# Side-chain changes in a minibinder against a bacterial toxin

The target is a bacterial toxin, or one domain of it: MPGYRITPRAKADLKNIGRYTLKIWGKQQRDIYLKNLDQRFAWLAENPCLGKHRPDIEEGYYCFPQGSHLVFYLLREDGIDIIGIPHQDMDILNYFNG

The starting design is a 78-residue minibinder: QTRRERIAEIIWKVVDAGKSVAKDLAGLPEVFEEAREEYRRERERSPEVPEDFVWVMSVVLGISEDRARELFEEYVAN

Folding the sequences together gives this model.
Amino acid sequence: MPGYRITPRAKADLKNIGRYTLKIWGKQQRDIYLKNLDQRFAWLAENPCLGKHRPDIEEGYYCFPQGSHLVFYLLREDGIDIIGIPHQDMDILNYFNG
Amino acid sequence: QTRRERIAEIIWKVVDAGKSVAKDLAGLPEVFEEAREEYRRERERSPEVPEDFVWVMSVVLGISEDRARELFEEYVAN
């Protein structure tokens, strides 16, 4: 069954996103934003090759925008690994290499 | 590589071109040239080709299928 796994880095990103969105927009909007991210992860697991291939960062990396973030993932034989959720304005190379 | 995956690669180039030129795809038909070429190659292979384009465009551009169909008909299906 295709599905998604979330790496420790991406889990930390979700916690940070949750704290930020709660502070700035409140609980309801944080909950909607996090729900939309989770729905996107599931959707990408079913449609893994529809994201943007990013070999410029590292071979095998894909990304897809969701809200103000980019969802980065790796393909697996049976699903995907969510490996990072940087904000769209971040220096992506520094985010992965820093 | 499936037809939808090839179309997605092309539409991501449309997204990137829109970011570099005007951040508005309307009125920039040249950014769709590769999509038009792919459509011309594929349209005789299956009656599902137009719907594959519309669906992928809606997903990658983040717009409704109705809006994607309008863009497809105006800029791709010529």

The site combines the toxin's helical residues Trp43, Cys49 and Leu50, strand residues Cys63, Phe64, Pro65 and Leu70, and loop residues Gly51, Lys52 and Gln88. The binder meets it with its first and fourth helices and a loop. All structures and effects on binding described here come from computational prediction, not from experiment. Each variant changes one binder residue in the current lead, which is initially the starting design.

## 1. Ala8Pro

Ala8, in the binder's first helix, rests against the toxin's Leu50. With proline here, predicted binding is much weaker, and no reliable pose emerges. Proline lacks the amide hydrogen needed for helical hydrogen bonding, so it probably distorts this helix.

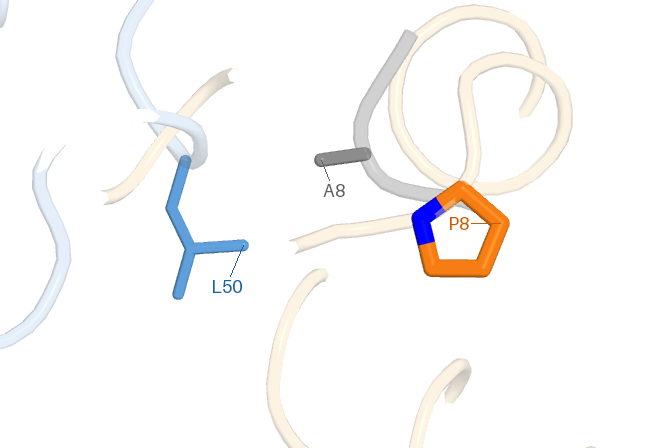
Ala8Pro overlaid on the earlier pose beside Leu50, with the old side chain gray, the new one orange and target residues blue. Dashes in these pictures mark polar contacts in a single prediction; a bond that most other predictions lack is treated as absent in the text.

## 2. Val59Gly

Val59, in the fourth helix, contacts the toxin's Trp43 and Phe64. Replacing it with glycine leaves predicted binding about the same, and the lead is retained. Gly59 only grazes Trp43, Leu50 and Phe64, but the binder's Val56 and Val60 now reach Leu50, which may offset the lost packing.

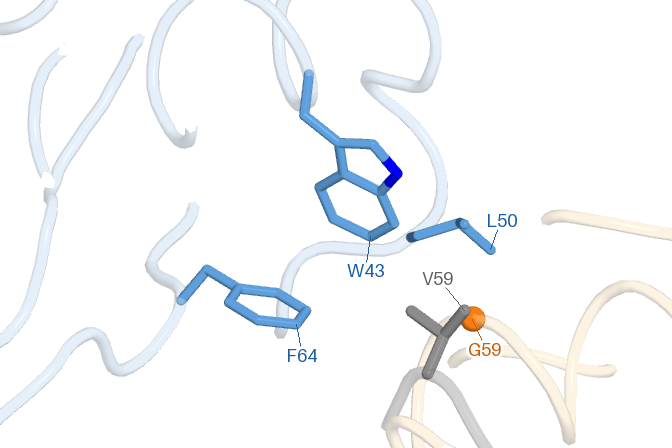
Val59Gly with the target's Trp43, Leu50 and Phe64.

## 3. Asp16Ala

The binder's loop residue Asp16 forms a salt bridge with the toxin's Lys52. The alanine variant is a poorer predicted binder, and its placement is uncertain. Losing the negative charge opposite the lysine is a plausible cause.

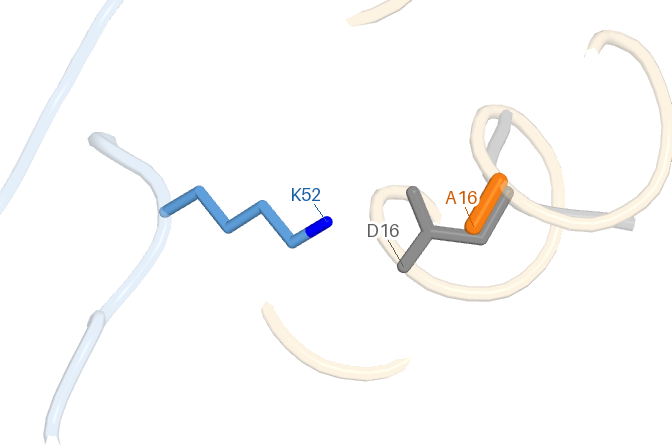
Asp16Ala with the target's Lys52.

## 4. Ala8Gln

Glutamine puts a longer, polar side chain where Ala8 meets the toxin's Leu50. This is predicted to impair binding severely, leaving no dependable pose. The helix may lie too close to the toxin to accommodate it.

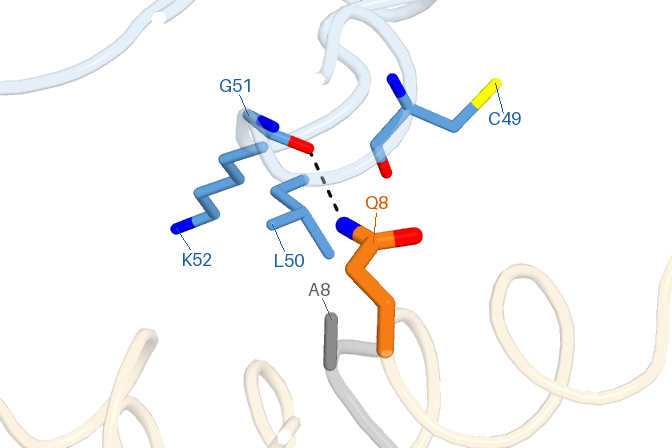
Ala8Gln with the target's Cys49, Leu50, Gly51 and Lys52.

## 5. Glu5Thr

Glu5, early in the first helix, lies against the toxin's Cys49. Predicted binding is weaker with threonine, and the docking becomes uncertain. Shorter and branched near the backbone, threonine may both miss Cys49 and suit the helix less well.

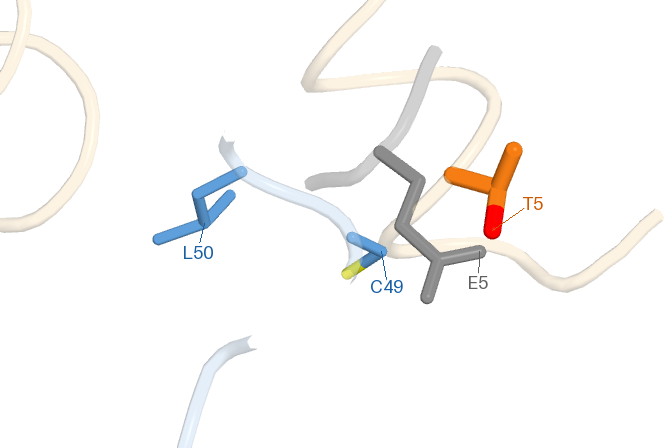
Glu5Thr with the target's Cys49 and Leu50.

## 6. Trp12Ser

Trp12, in the first helix, hydrogen-bonds to the backbone of the toxin's Leu50 and nestles against Gly51, Lys52, Phe64 and Pro65. Serine makes a far poorer predicted binder, with no settled pose. Its small side chain presumably cannot replace an indole ring that bridges the toxin's loop and strand.

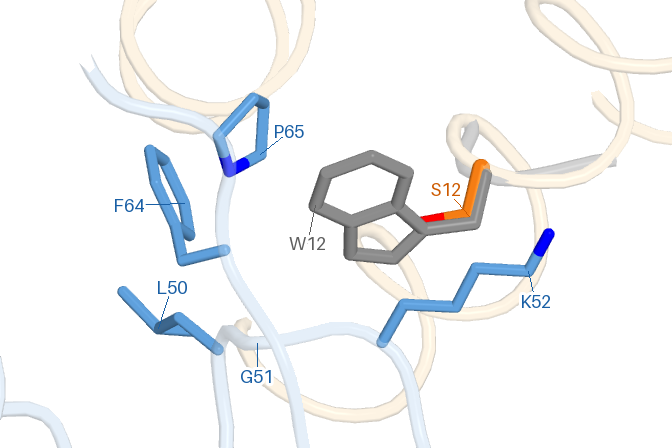
Trp12Ser overlaid on the earlier pose, with the target's Leu50, Gly51, Lys52, Phe64 and Pro65.

## 7. Asp16Asn

Asparagine keeps the shape of Asp16, the partner of the toxin's Lys52, but removes its charge. Predicted binding is much weaker, and the binder cannot be placed reliably. This points to a role for charge in this loop, although the contacts do not explain why asparagine fares worse than alanine.

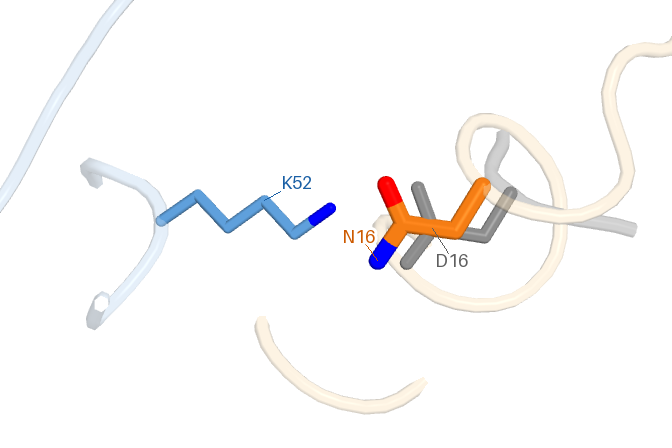
Asp16Asn overlaid on the earlier pose, with the target's Lys52.

## 8. Val59Leu

Leucine lengthens the side chain with which Val59 touches the toxin's Trp43 and Phe64. The change is predicted to impair binding and yields no trustworthy pose. Since glycine is tolerated, the likely constraint is limited room beside these aromatic rings.

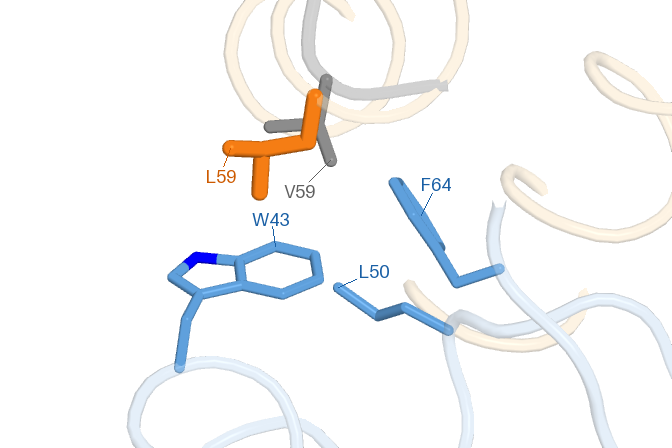
Val59Leu with the target's Trp43, Leu50 and Phe64.

## 9. Ala8Leu

Leucine offers the toxin's Leu50 a larger hydrophobic partner than Ala8. The result is a much poorer predicted binder without a well-defined pose. Both polar and nonpolar bulk are thus disfavored, which suggests crowding.

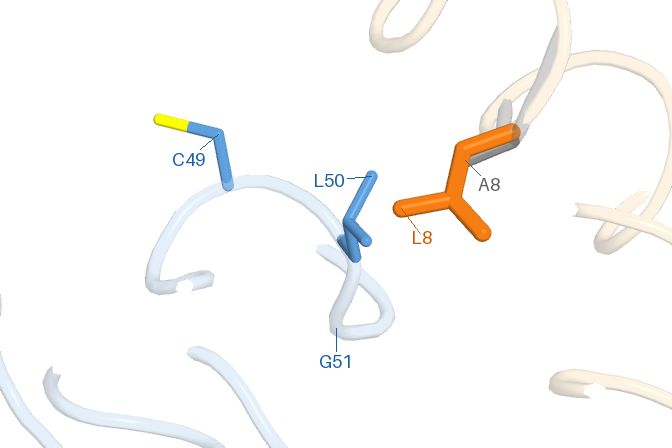
Ala8Leu overlaid on the earlier pose, with the target's Cys49, Leu50 and Gly51.

## 10. Ala8Met

Methionine replaces Ala8, against the toxin's Leu50, with a long, unbranched chain. Predicted binding is weaker, though less drastically than with leucine or glutamine, and the pose is again uncertain. Flexibility may ease the crowding without removing it.

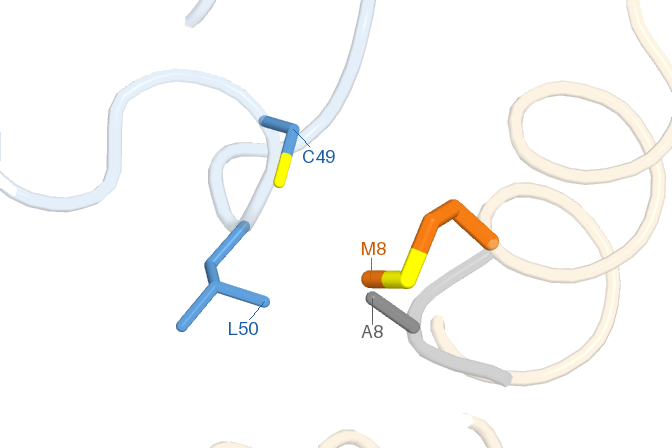
Ala8Met with the target's Cys49 and Leu50.

## 11. Trp55Tyr

Trp55, in the fourth helix, leans on the toxin's Leu50. The tyrosine variant is a better predicted binder and becomes the current lead. Tyr55 exchanges that packing for a hydrogen bond to the toxin's Trp43. The gain probably comes from a smaller ring whose hydroxyl can pair with the indole NH.

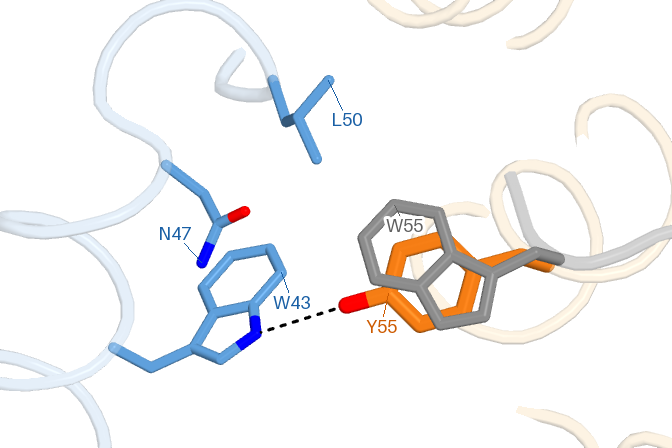
Trp55Tyr with the target's Trp43, Asn47 and Leu50.

## 12. Asp16Tyr

In the lead carrying Tyr55, a neutral aromatic ring replaces Asp16 opposite the toxin's Lys52. This is predicted to impair binding greatly, and no convincing pose is found. Like alanine and asparagine, tyrosine cannot form the salt bridge, and its bulk may add to the cost.

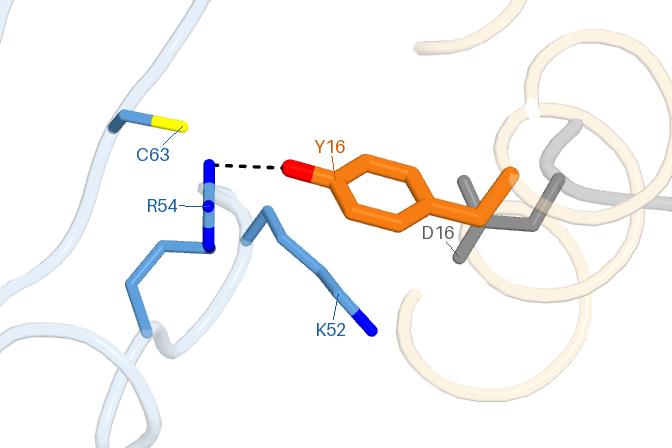
Asp16Tyr with the target's Lys52, Arg54 and Cys63.

## 13. Ala8Ser

Serine adds just a hydroxyl to Ala8, beside the toxin's Leu50. The variant is a poorer predicted binder than the current lead. Ser8 still touches Leu50 and hydrogen-bonds to the backbone of Cys49, but the pose shifts.

The binder's Arg4 now hydrogen-bonds to the toxin's Asn47 and touches Cys49, while its Asp52 reaches Leu50. Meanwhile, Glu5 leaves Cys49, and both Tyr55 and Val59 lose Trp43. The new interactions apparently do not repay these losses.

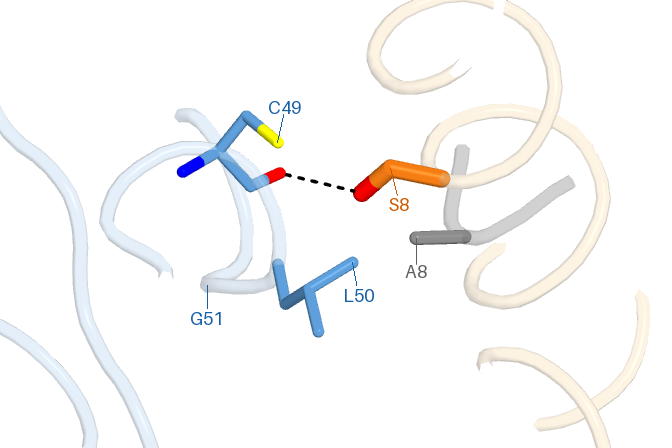
Ala8Ser with the target's Cys49, Leu50 and Gly51.

## 14. Trp12Gln

Glutamine could in principle copy the hydrogen bond from Trp12 to the toxin's Leu50 backbone, but has no ring to lay against Gly51, Lys52, Phe64 and Pro65. Predicted binding is far weaker, and the placement is unreliable. Together with serine, this suggests that hydrogen-bonding ability cannot substitute for the broad aromatic surface.

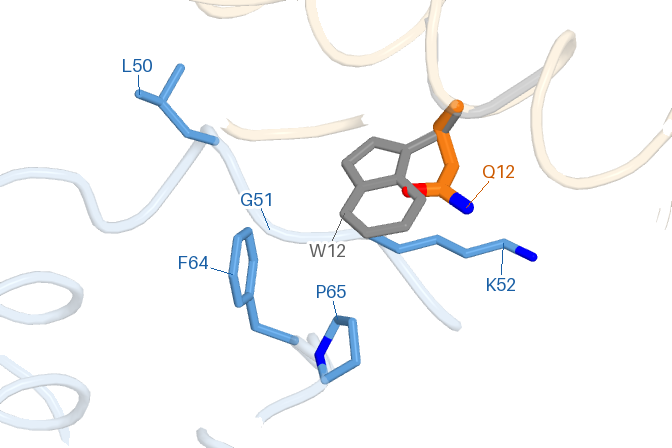
Trp12Gln overlaid on the earlier pose, with the target's Leu50, Gly51, Lys52, Phe64 and Pro65.

## 15. Ala17Pro

Ala17, in the binder's loop, makes no persistent contact with the toxin. Proline here is predicted to improve binding greatly, and the variant, which retains Tyr55, becomes the current lead.

Pro17 settles against the toxin's Lys52 and Cys63, and the binder's Trp12 gains a backbone hydrogen bond to Lys52. Asp16 remains but loses its salt bridge, so that pairing is dispensable in this arrangement. The proline ring likely adds nonpolar contact while holding the loop in a favorable shape.

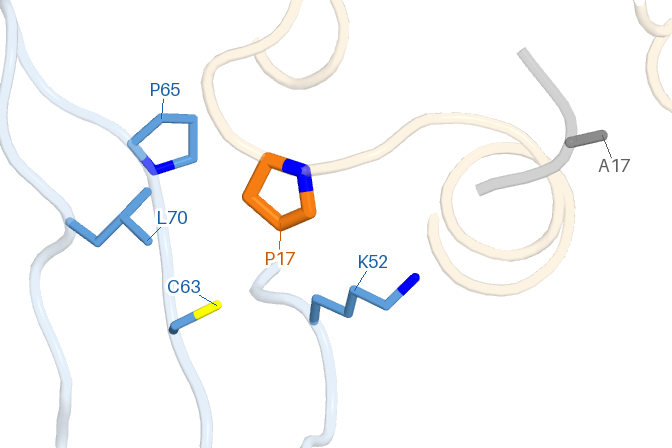
Ala17Pro with the old binder overlaid on the new pose, beside the target's Lys52, Cys63, Pro65 and Leu70.

## 16. Glu65Arg

Arginine reverses the charge of Glu65, a residue in the binder's fifth helix with no lasting toxin contact. The variant is a much poorer predicted binder and has no reliable pose. Interface contacts do not explain this, though an effect on the binder's fold or overall charge is possible.

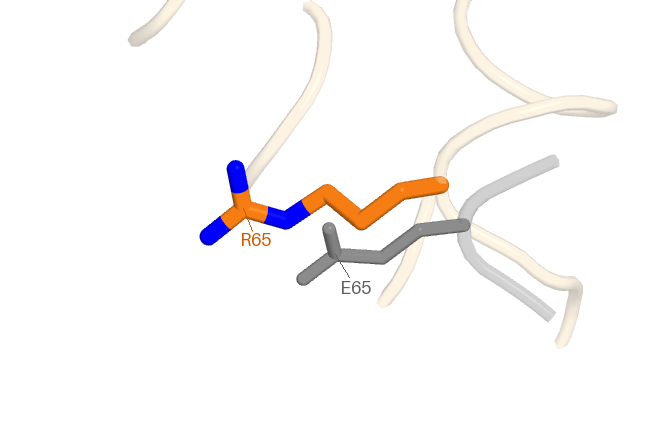
Glu65Arg, with no target residue close enough to be drawn.

## 17. Gly27Asn

Gly27, in the binder's second helix, does not consistently touch the toxin. With asparagine, predicted binding is essentially unchanged, and the change is not carried forward. Asn27 likewise makes no stable contact, which fits a position outside the interface.

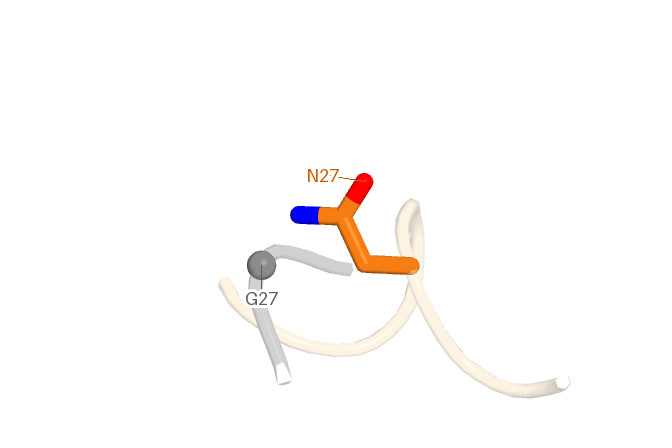
Gly27Asn with the old binder overlaid on the new pose, and no target residue close enough to be drawn.

## The best design and what the target favors

The best design, Ala17Pro/Trp55Tyr, is a far better predicted binder than the starting design, and its interface is modelled with confidence. Its sequence is: QTRRERIAEIIWKVVDPGKSVAKDLAGLPEVFEEAREEYRRERERSPEVPEDFVYVMSVVLGISEDRARELFEEYVAN

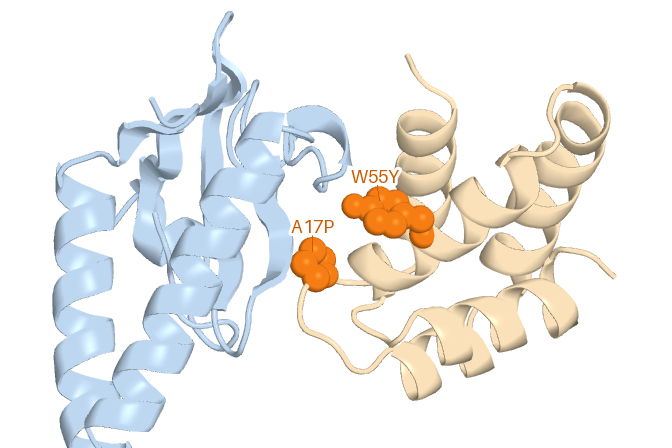
The final complex, with the target pale blue, the binder pale orange and the side chains changed from the start as orange spheres.

The predictions favor a first helix that fits closely against the toxin. Trp12 supplies a broad ring over Gly51, Lys52, Phe64 and Pro65, with hydrogen bonds to Leu50 and Lys52. Position 8 calls for the small, nonpolar alanine against Leu50, and Glu5 is preferred to threonine beside Cys49.

In the binder's loop, the predictions favor proline at position 17 against the toxin's Lys52 and Cys63. Aspartate is the safest choice at position 16, although its replacements were tested only before Pro17 was introduced and the salt bridge lost. In the fourth helix, the toxin's Trp43 is best served by a hydrogen-bonding tyrosine at position 55 and a side chain no larger than valine at 59.

The changes predicted to be worth avoiding are proline, added bulk or a hydroxyl at position 8, loss of the ring at 12, neutral residues at 16, leucine at 59 and, despite its lack of toxin contacts, arginine at 65.